# Fitting a minibinder to an acetyltransferase

This site on an Actinomycetes acetyltransferase poses a mixed chemical problem: a binder must cover exposed hydrophobic side chains while accommodating the glutamates and backbone polar groups around them. All structures and outcomes here are computed predictions, not laboratory measurements.

Target sequence: MSNGQLYLSSDPEITAASIAGKSLAQRINRLDFAELDQRNELLTQLLGTFGEGSTVVPDIKVDYGFNVHLGRNVFVNFDSVFLDVCPIILGDNCQIGPRAQFLAPLHPVENHELRAAGWEYGAPITVGDNVWFGGGVTVCAGVTIGANTVVGAGSVVTKDLPAGVLAVGSPARVIREL

Starting binder: SIEEEFEEFKKALEKLPPDPENAESRFVIYIRFTRRVKKNSSKEERDEFIELYLEFIKEQPGLFIFKKKQ

The predicted pose of the binder on its target:
Amino acid sequence: MSNGQLYLSSDPEITAASIAGKSLAQRINRLDFAELDQRNELLTQLLGTFGEGSTVVPDIKVDYGFNVHLGRNVFVNFDSVFLDVCPIILGDNCQIGPRAQFLAPLHPVENHELRAAGWEYGAPITVGDNVWFGGGVTVCAGVTIGANTVVGAGSVVTKDLPAGVLAVGSPARVIREL
Amino acid sequence: SIEEEFEEFKKALEKLPPDPENAESRFVIYIRFTRRVKKNSSKEERDEFIELYLEFIKEQPGLFIFKKKQ
């Protein structure tokens, strides 16, 4: 169950999975920064996929961890948030600036009654190969960002972005092809 | 094998319709699948498996729908 809902599932296995992911992230975040091998071992345990050569600079926050998939040679800078109630996938060679937020959970927008009743769903986030995020980028649920795209610092990506573009803003807009 | 785990996962989901009342139970099946895959496959096997997994997940209506149970 997503912790972005400020509640735990009544199912003990869902609750345990969420606590396990969050606890493991806390262990990673408490390591001395020089403990590189131990950090990578814990990241391999935490993340669904932790590709060869990838680096995550603490702190990292997750809902579960096992729904986060990082390809090869991915760099994730400080203070990332992965609300991974469903898959969040970053392709190979991505460079992710600090304070990135991947927000896969959704609540009903138009149906006020379903939202009040506590309904939530997840929509996967997919980032292609060789994408660069500046600092402070937010990616909303269900977004696919094509390969080789650059997202400017502070952007909020609310809709899919094609491959090979520069996009900036809140909401992010394509400025030009690269 | 990861293929055997994936087939078992698919069969388990088929037995449990994507009804909101089944949402947490279907997510438990998904959690167990991810746990078994990590335990029973290499990192390389999981990396190669990811595309097949994502294709299947995108086609599952209601897999990631939740309701707070109070």
């Amino acid at each position: 169950m997503s912790n972005g809902q400020l509640y735990l599932s009544s199912d003990p296995e869902i609750t345990a999975a969420s606590i396990a992911g969050k606890s493991l992230a806390q262990r990673i975040n408490r390591l001395d920064f020089a403990e590189l091998d131990q950090r990578n071992e814990l990241l391999t345990q935490l993340l669904g996929t932790f590709g060869e050569g990838s680096t995550v600079v603490p702190d990292i926050k997750v809902d579960y961890g096992f729904n986060v998939h990082l390809g090869r040679n991915v760099f994730v800078n400080f203070d990332s948030v992965f609300l991974d109630v469903c898959p969040i996938i970053l392709g190979d060679n991505c460079q992710i600036g600090p304070r990135a937020q991947f927000l896969a959970p959704l609540h009903p927008v138009e149906n006020h009654e379903l939202r009040a009743a506590g309904w939530e769903y997840g929509a996967p986030i997919t980032v292609g190969d060789n994408v660069w995020f500046g600092g402070g980028v937010t990616v909303c649920a269900g977004v696919t960002i094509g390969a080789n795209t650059v997202v400017g610092a502070g952007s909020v990506v609310t809709k899919d972005l094609p491959a090979g573009v520069l996009a900036v803003g809140s909401p992010a807009r394509v400025i030009r092809e690269l | 094998s990861i293929e055997e785990e994936f087939e078992e996962f698919k069969k388990a989901l088929e037995k449990l319709p994507p009804d909101p009342e089944n949402a947490e139970s279907r997510f438990v099946i998904y959690i167990r699948f991810t746990r078994r895959v990590k335990k029973n496959s290499s990192k390389e096997e999981r990396d190669e498996f990811i595309e097949l997994y994502l294709e299947f997940i995108k086609e599952q209506p209601g897999l990631f729908i939740f309701k707070k149970k109070q």

The binder has 70 residues. Its helix 2 lies over target I14, Y64 and F66, helix 3 meets target H69, P87 and I89, and the tail follows target G118 through G122. Each candidate mutates the baseline, the best design so far. Residues belong to the binder unless marked as the target's.

## 1. F27V/Y30E/T34W

Does F27V/Y30E/T34W leave binding better or worse? Worse, the prediction says. In the baseline's helix 2, F27 covers target I14 and Y64, Y30 hydrogen-bonds to target N67, and both Y30 and T34 touch target F66. The candidate cannot be placed reliably. Lost aromatic packing or crowding by tryptophan could be responsible.

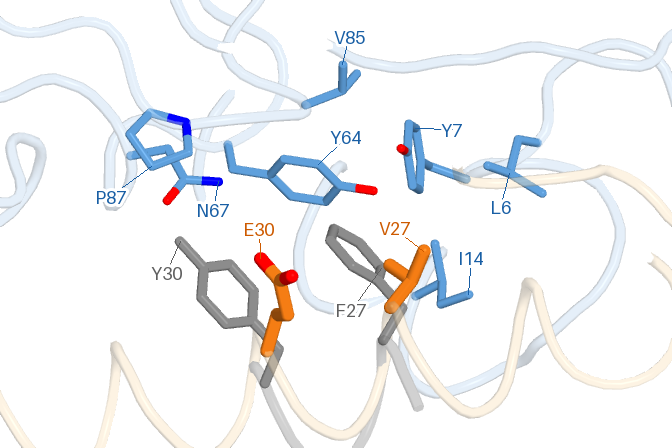
F27V and Y30E near target I14, Y64 and N67, with old side chains gray, new ones orange and target residues blue. In every panel, a dashed line is a polar contact in that particular model; the text follows the consensus of the predictions, so the two can differ.

## 2. I50A

What does I50A do to predicted affinity? It raises it. On helix 3, isoleucine rests against target H69, whereas alanine only grazes target T49 and H69. K43 gains packing on target T44 and F50, and R46 bonds to target T44's backbone, although Y53 leaves target P87. A smaller side chain may let the helix settle differently. I50A joins the baseline.

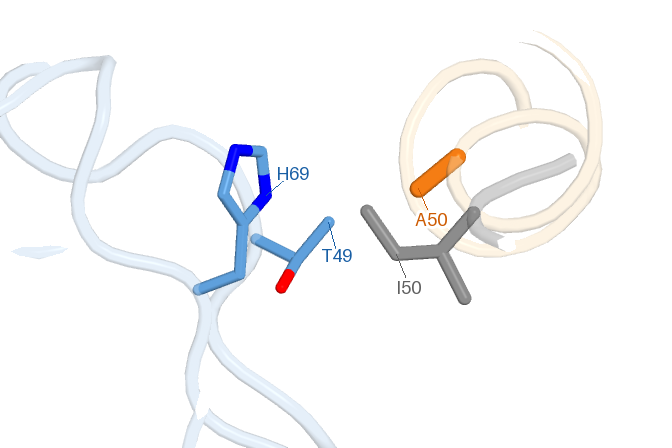
I50A beside target T49 and H69.

## 3. T34D/R35N/K38Y

Does T34D/R35N/K38Y damage binding? It does; predicted binding suffers greatly. On helix 2, T34 touches target F66, R35 lies near target E13, and K38 hydrogen-bonds to the backbone of target T44, Q45 and L47. No dependable pose emerges afterward. Tyrosine probably cannot replace lysine's amine among those carbonyls, and aspartate may suit the aromatic neighbor poorly, but neither effect is isolated.

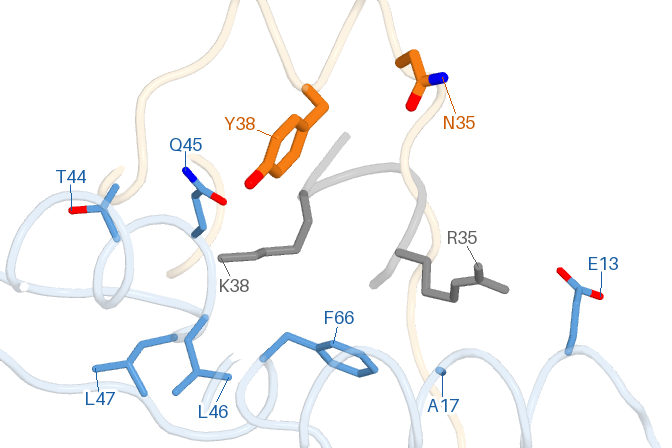
K38Y and R35N laid onto the baseline pose, near target E13, T44, Q45 and L47.

## 4. E51R

Does E51R make the association less stable? Yes, the modelled association weakens. Neither side chain at this helix 3 position contacts the target steadily. Nearby, K43 and R46 lose target T44, while A50 and Y53 gain packing. These exchanges do not clearly explain the result.

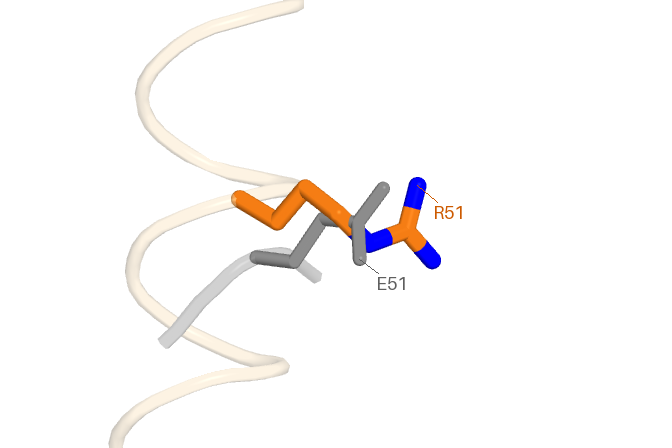
E51R, with no target residue close enough to draw.

## 5. E24N/I57V/F66R

Would swapping in E24N/I57V/F66R be an upgrade? Yes, a predicted upgrade. In the tail, R66 keeps phenylalanine's packing on target V85 and E120 and its backbone bond, adding a salt bridge to that glutamate. On helix 2, N24 lies against target L8 and I14, where E24 only brushed target S9 and S10. V57 retreats from target P87. Charge pairing plausibly helps, though credit cannot be divided. All three mutations enter the baseline.

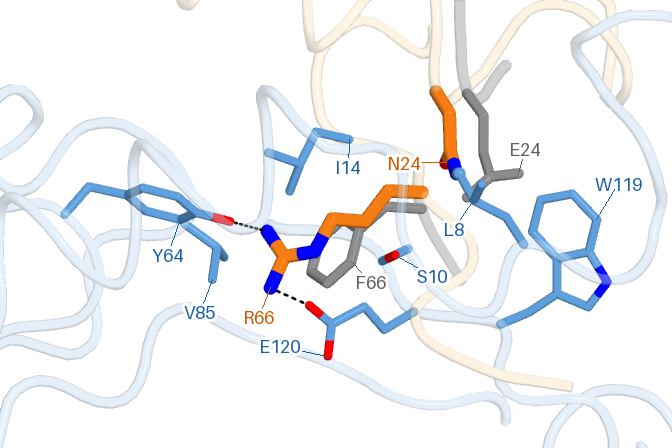
F66R and E24N with target L8, I14, V85 and E120.

## 6. L54S

Which way does L54S move binding? Downward in the prediction. Leucine on helix 3 fits against target H69, P87 and I89, while serine scarcely reaches target I89 and T126. In this pose, a short polar group probably leaves the hydrophobic patch poorly covered.

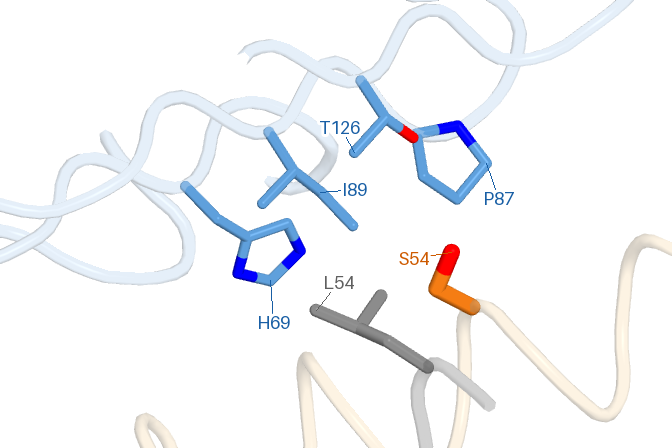
L54S with target H69, P87, I89 and T126.

## 7. F64A/I65L/K68R

Is binding better or worse with F64A/I65L/K68R? It is predicted to be far worse. F64's packing on target C86 and P87 and its backbone bond to target G122 vanish with alanine. L65 still touches target W119 and Y121, and R68 preserves the salt bridge to target E120. Losing the tail's phenyl ring is therefore the likeliest cause, though it is not tested alone.

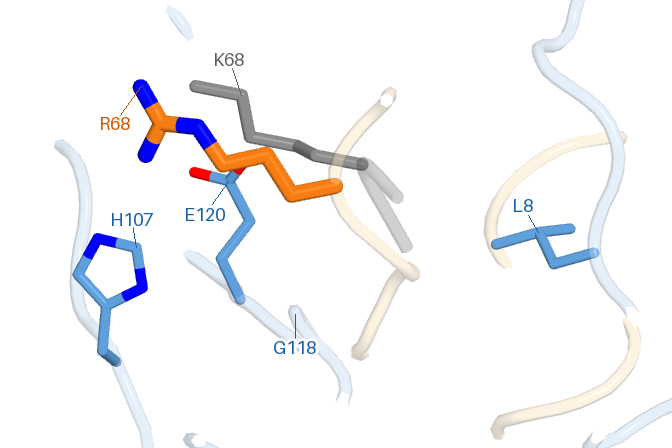
K68R with target H107, G118 and E120.

## 8. P20L/D47T/I65L

What does P20L/D47T/I65L do to affinity? It reduces the computed affinity. L20 reaches target L114 and W119, improving on proline's faint contact. T47 hydrogen-bonds to target T49, replacing aspartate's bond to target F50's backbone. However, L65 gives up isoleucine's hold on target W119 and Y121, which may outweigh the gains.

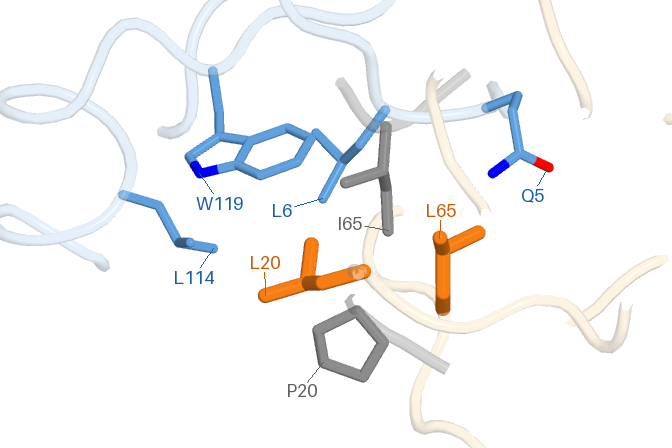
I65L and P20L near target L114 and W119, with the old binder laid onto the new pose.

## 9. N24E/L54R/R66F

Does N24E/L54R/R66F harm binding? It does, severely, according to the prediction. The mutations replace N24 beside target L8 and I14, remove R66's charge pairing with target E120, and put a charge where L54 meets target P87 and I89. Any could contribute, and no reliable pose is available to distinguish them.

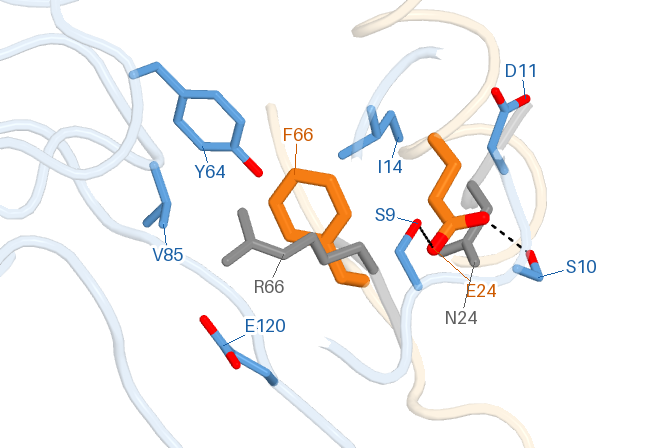
R66F and N24E with target D11, I14, V85 and E120.

## 10. D47W

Does D47W destabilize the association? Yes, it is expected to become less stable. Aspartate's hydrogen bond to target F50's backbone gives way to broad packing on target T49, H69, L70, G71 and I89. The binder shifts, separating Y30 from target F66 and breaking R35's salt bridge with target E13. Accommodating the large ring seems to cost helix 2 some grip.

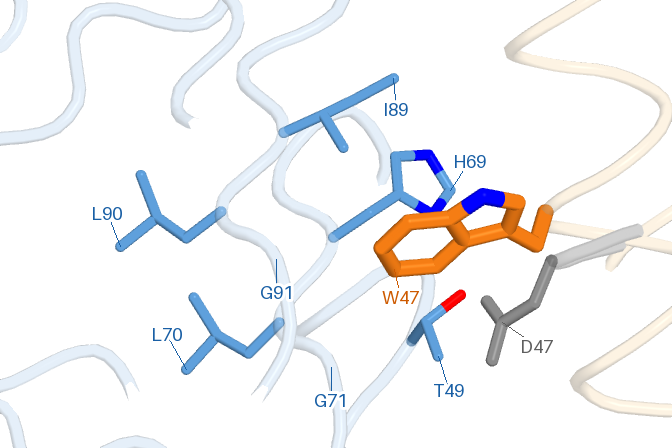
D47W near target T49, H69 and I89, with the old binder laid onto the new pose.

## 11. R66Y

Would R66Y be an upgrade? No, a large predicted downgrade. Tyrosine keeps the backbone bond to target E120 but replaces the salt bridge with a hydrogen bond and loses packing on target V85 and E120. R35's bridge to target E13 also goes. A flexible cation apparently suits this acidic neighborhood better than a neutral ring.

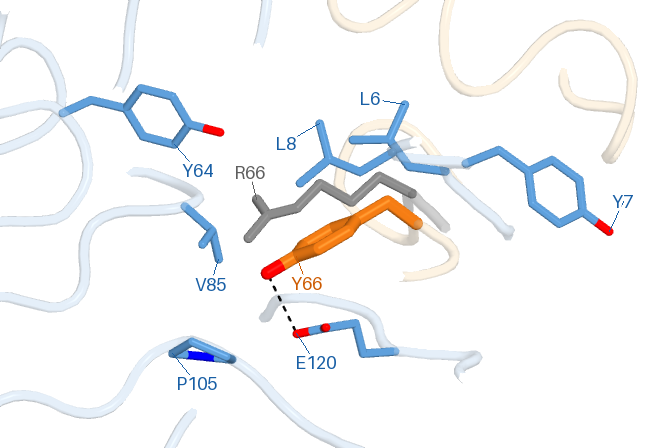
R66Y with target Y64, V85 and E120.

## 12. N24G/L54I/F64A

In which direction does N24G/L54I/F64A take binding? Downward: modelled binding deteriorates. G24 only skims target L8 and I14, I54 loses target P87, and A64 moves from target C86 and P87 to target Q5, L6 and Y121. The pose changes, and Y30 loses target F66 and N67. Reduced packing at several points may let the binder slide.

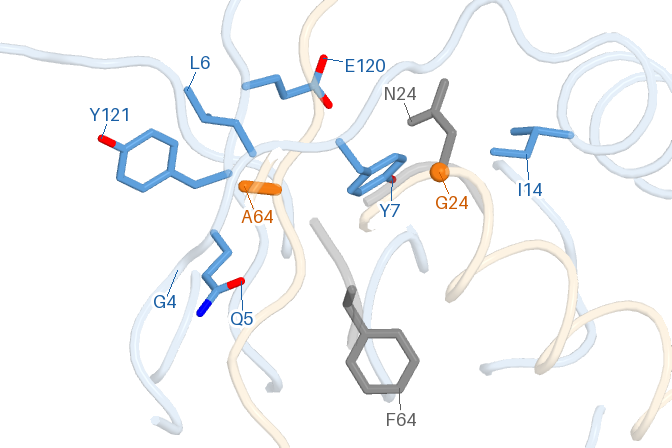
F64A and N24G near target Q5, I14 and Y121, with the old binder laid onto the new pose.

## 13. P20L/D47T/L54S

Does P20L/D47T/L54S leave binding better or worse? Better, the prediction says. L20 rests on target W119, which proline hardly reached, and position 47 switches its hydrogen bond from target F50 to target T49. The binder shifts: S54 meets target P124, while A50 covers target H69 and P87, formerly leucine's partners.

L54S fared worse alone, as did P20L/D47T alongside I65L, so the benefit seems to depend on the combination and its new pose. All three mutations join the baseline.

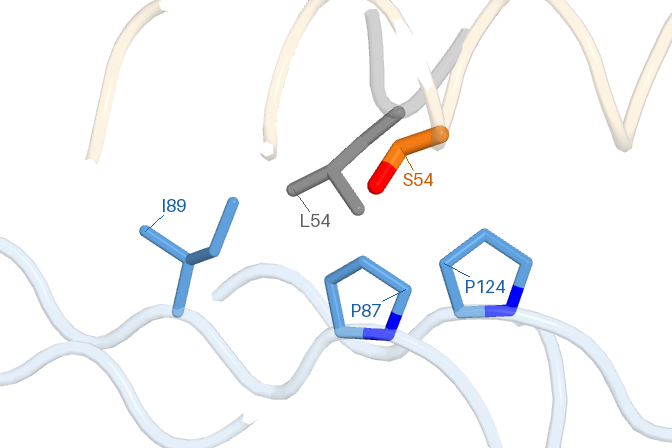
L54S near target P87, I89 and P124, with the old binder laid onto the new pose.

## 14. Y30T

How does Y30T affect predicted affinity? It lowers it. Tyrosine lies against target F66 and N67 and hydrogen-bonds to the latter. Threonine makes no lasting contact, and the pose moves. It also carries a hydroxyl, but probably lacks the necessary reach and aromatic surface.

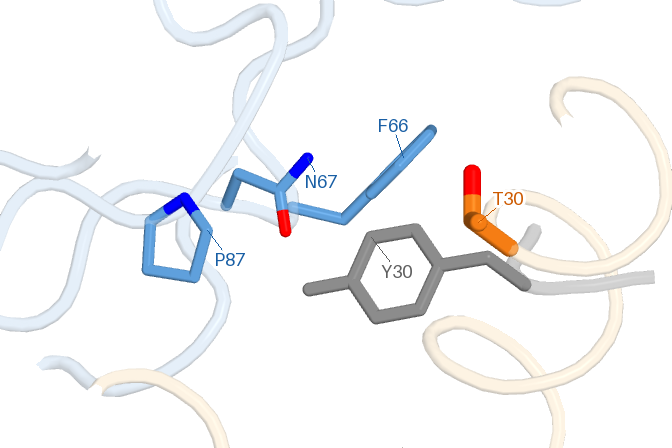
Y30T with target F66, N67 and P87.

## 15. F27E/R46Q/L63T

Does F27E/R46Q/L63T damage binding? It does; computed binding suffers. E27 retains contact with target I14 and Y64 and adds a hydrogen bond to that tyrosine. Positions 46 and 63 remain marginal, while R35 loses its bridge to target E13. The new bond may not repay the cost of stripping water from a carboxylate in this hydrophobic spot.

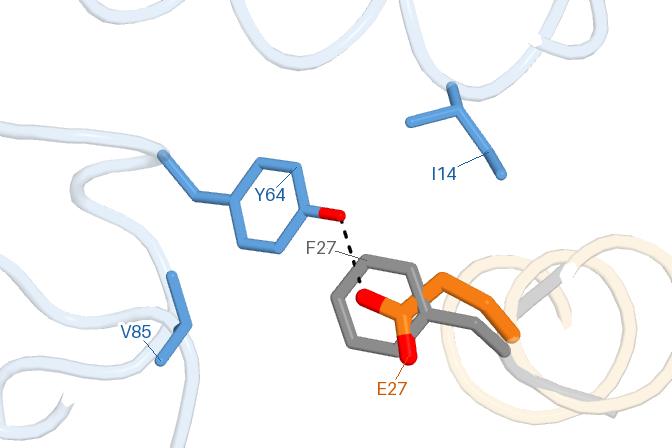
F27E with target I14, Y64 and V85.

## 16. N24H/F64G/K68G

Does N24H/F64G/K68G make the association less stable? Yes, predicted stability falls. H24 spreads over target L8, D11, I14 and W119 but lacks asparagine's hydrogen bond to target D11. The glycines surrender F64's packing on target W119 and Y121 and K68's on target Y7. They may also make the tail costlier to order.

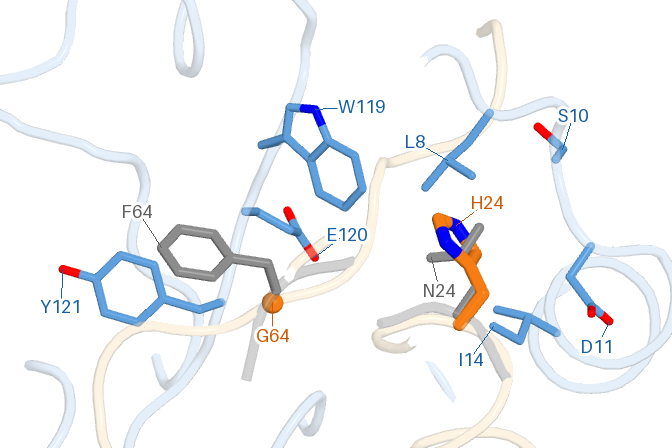
N24H and F64G with target D11, I14, W119 and Y121.

## 17. R46L/S54M/R66F

Would swapping in R46L/S54M/R66F be an upgrade? No, a steep downgrade in the prediction. L46 firms up contact with target G48 and H69, and M54 adds target P87 and I89. Position 66 trades target W119 for packing and a backbone bond with target E120. K67 loses its salt bridge to that glutamate, as does R35 with target E13. Extra hydrophobic contact apparently cannot replace those charge pairs.

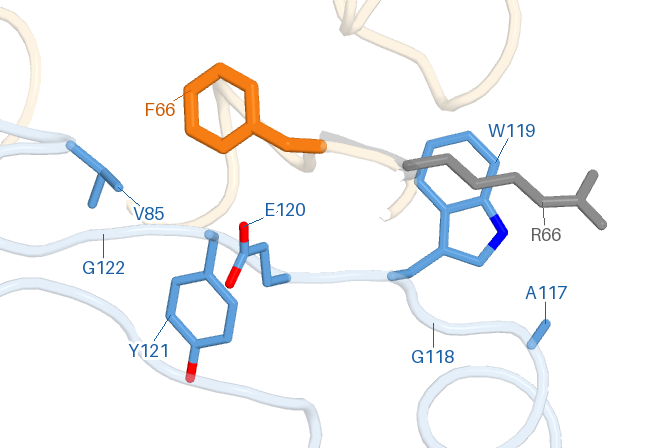
R66F with target W119, E120 and Y121.

## 18. N22Q

Which way does N22Q move binding? Neither way: predicted binding is about the same. Neither amide at this helix 2 position holds a target contact. E44 gains a salt bridge with target R72 without evident benefit, and the baseline keeps N22.

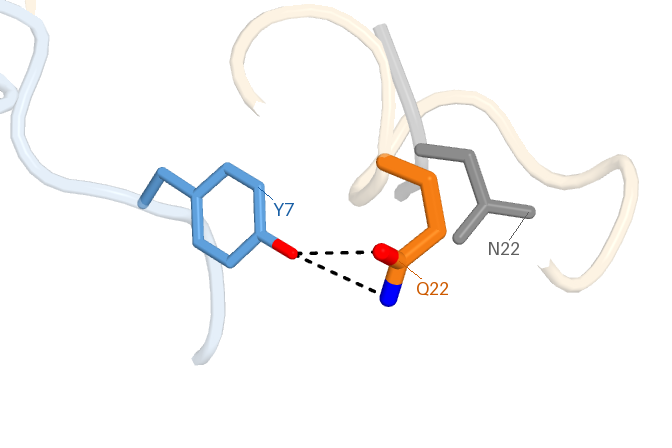
N22Q with target Y7.

## What this target wants

The best design is candidate 13, carrying P20L/E24N/D47T/I50A/L54S/I57V/F66R. It is predicted to bind far better than the start, with a confidently modelled interface.

Final binder: SIEEEFEEFKKALEKLPPDLENANSRFVIYIRFTRRVKKNSSKEERTEFAELYSEFVKEQPGLFIRKKKQ

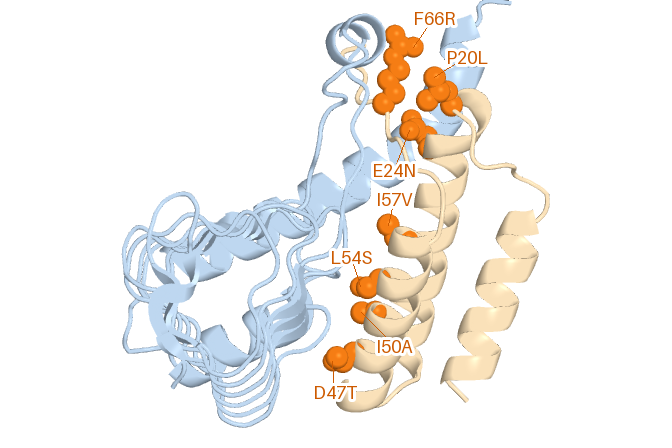
The final complex, with the target pale blue, the binder pale orange and side chains that differ from the start as orange spheres.

On helix 2, the predictions favor tyrosine at 30 against target F66 and N67. Combined mutations also suggest keeping L20 on target W119, N24 beside target D11, aromatic F27 over target I14 and Y64, and K38 among the target's backbone carbonyls. V28 and I31 supply further packing, while R32 and R35 pair with target E13.

On helix 3, they favor small side chains: alanine at 50, with threonine at 47 and serine at 54 when these accompany L20. In the tail, they favor hydrophobic F64, probably I65, and positive charge near target E120, whose final salt bridge comes from K67 while R66 rests on target W119.

The predictions discourage aromatics at 66, tryptophan at 47, arginine at 51, and combinations that strip the ring from 27 or 64. Added local contact is a poor trade when it unseats the packing and charge pairs elsewhere.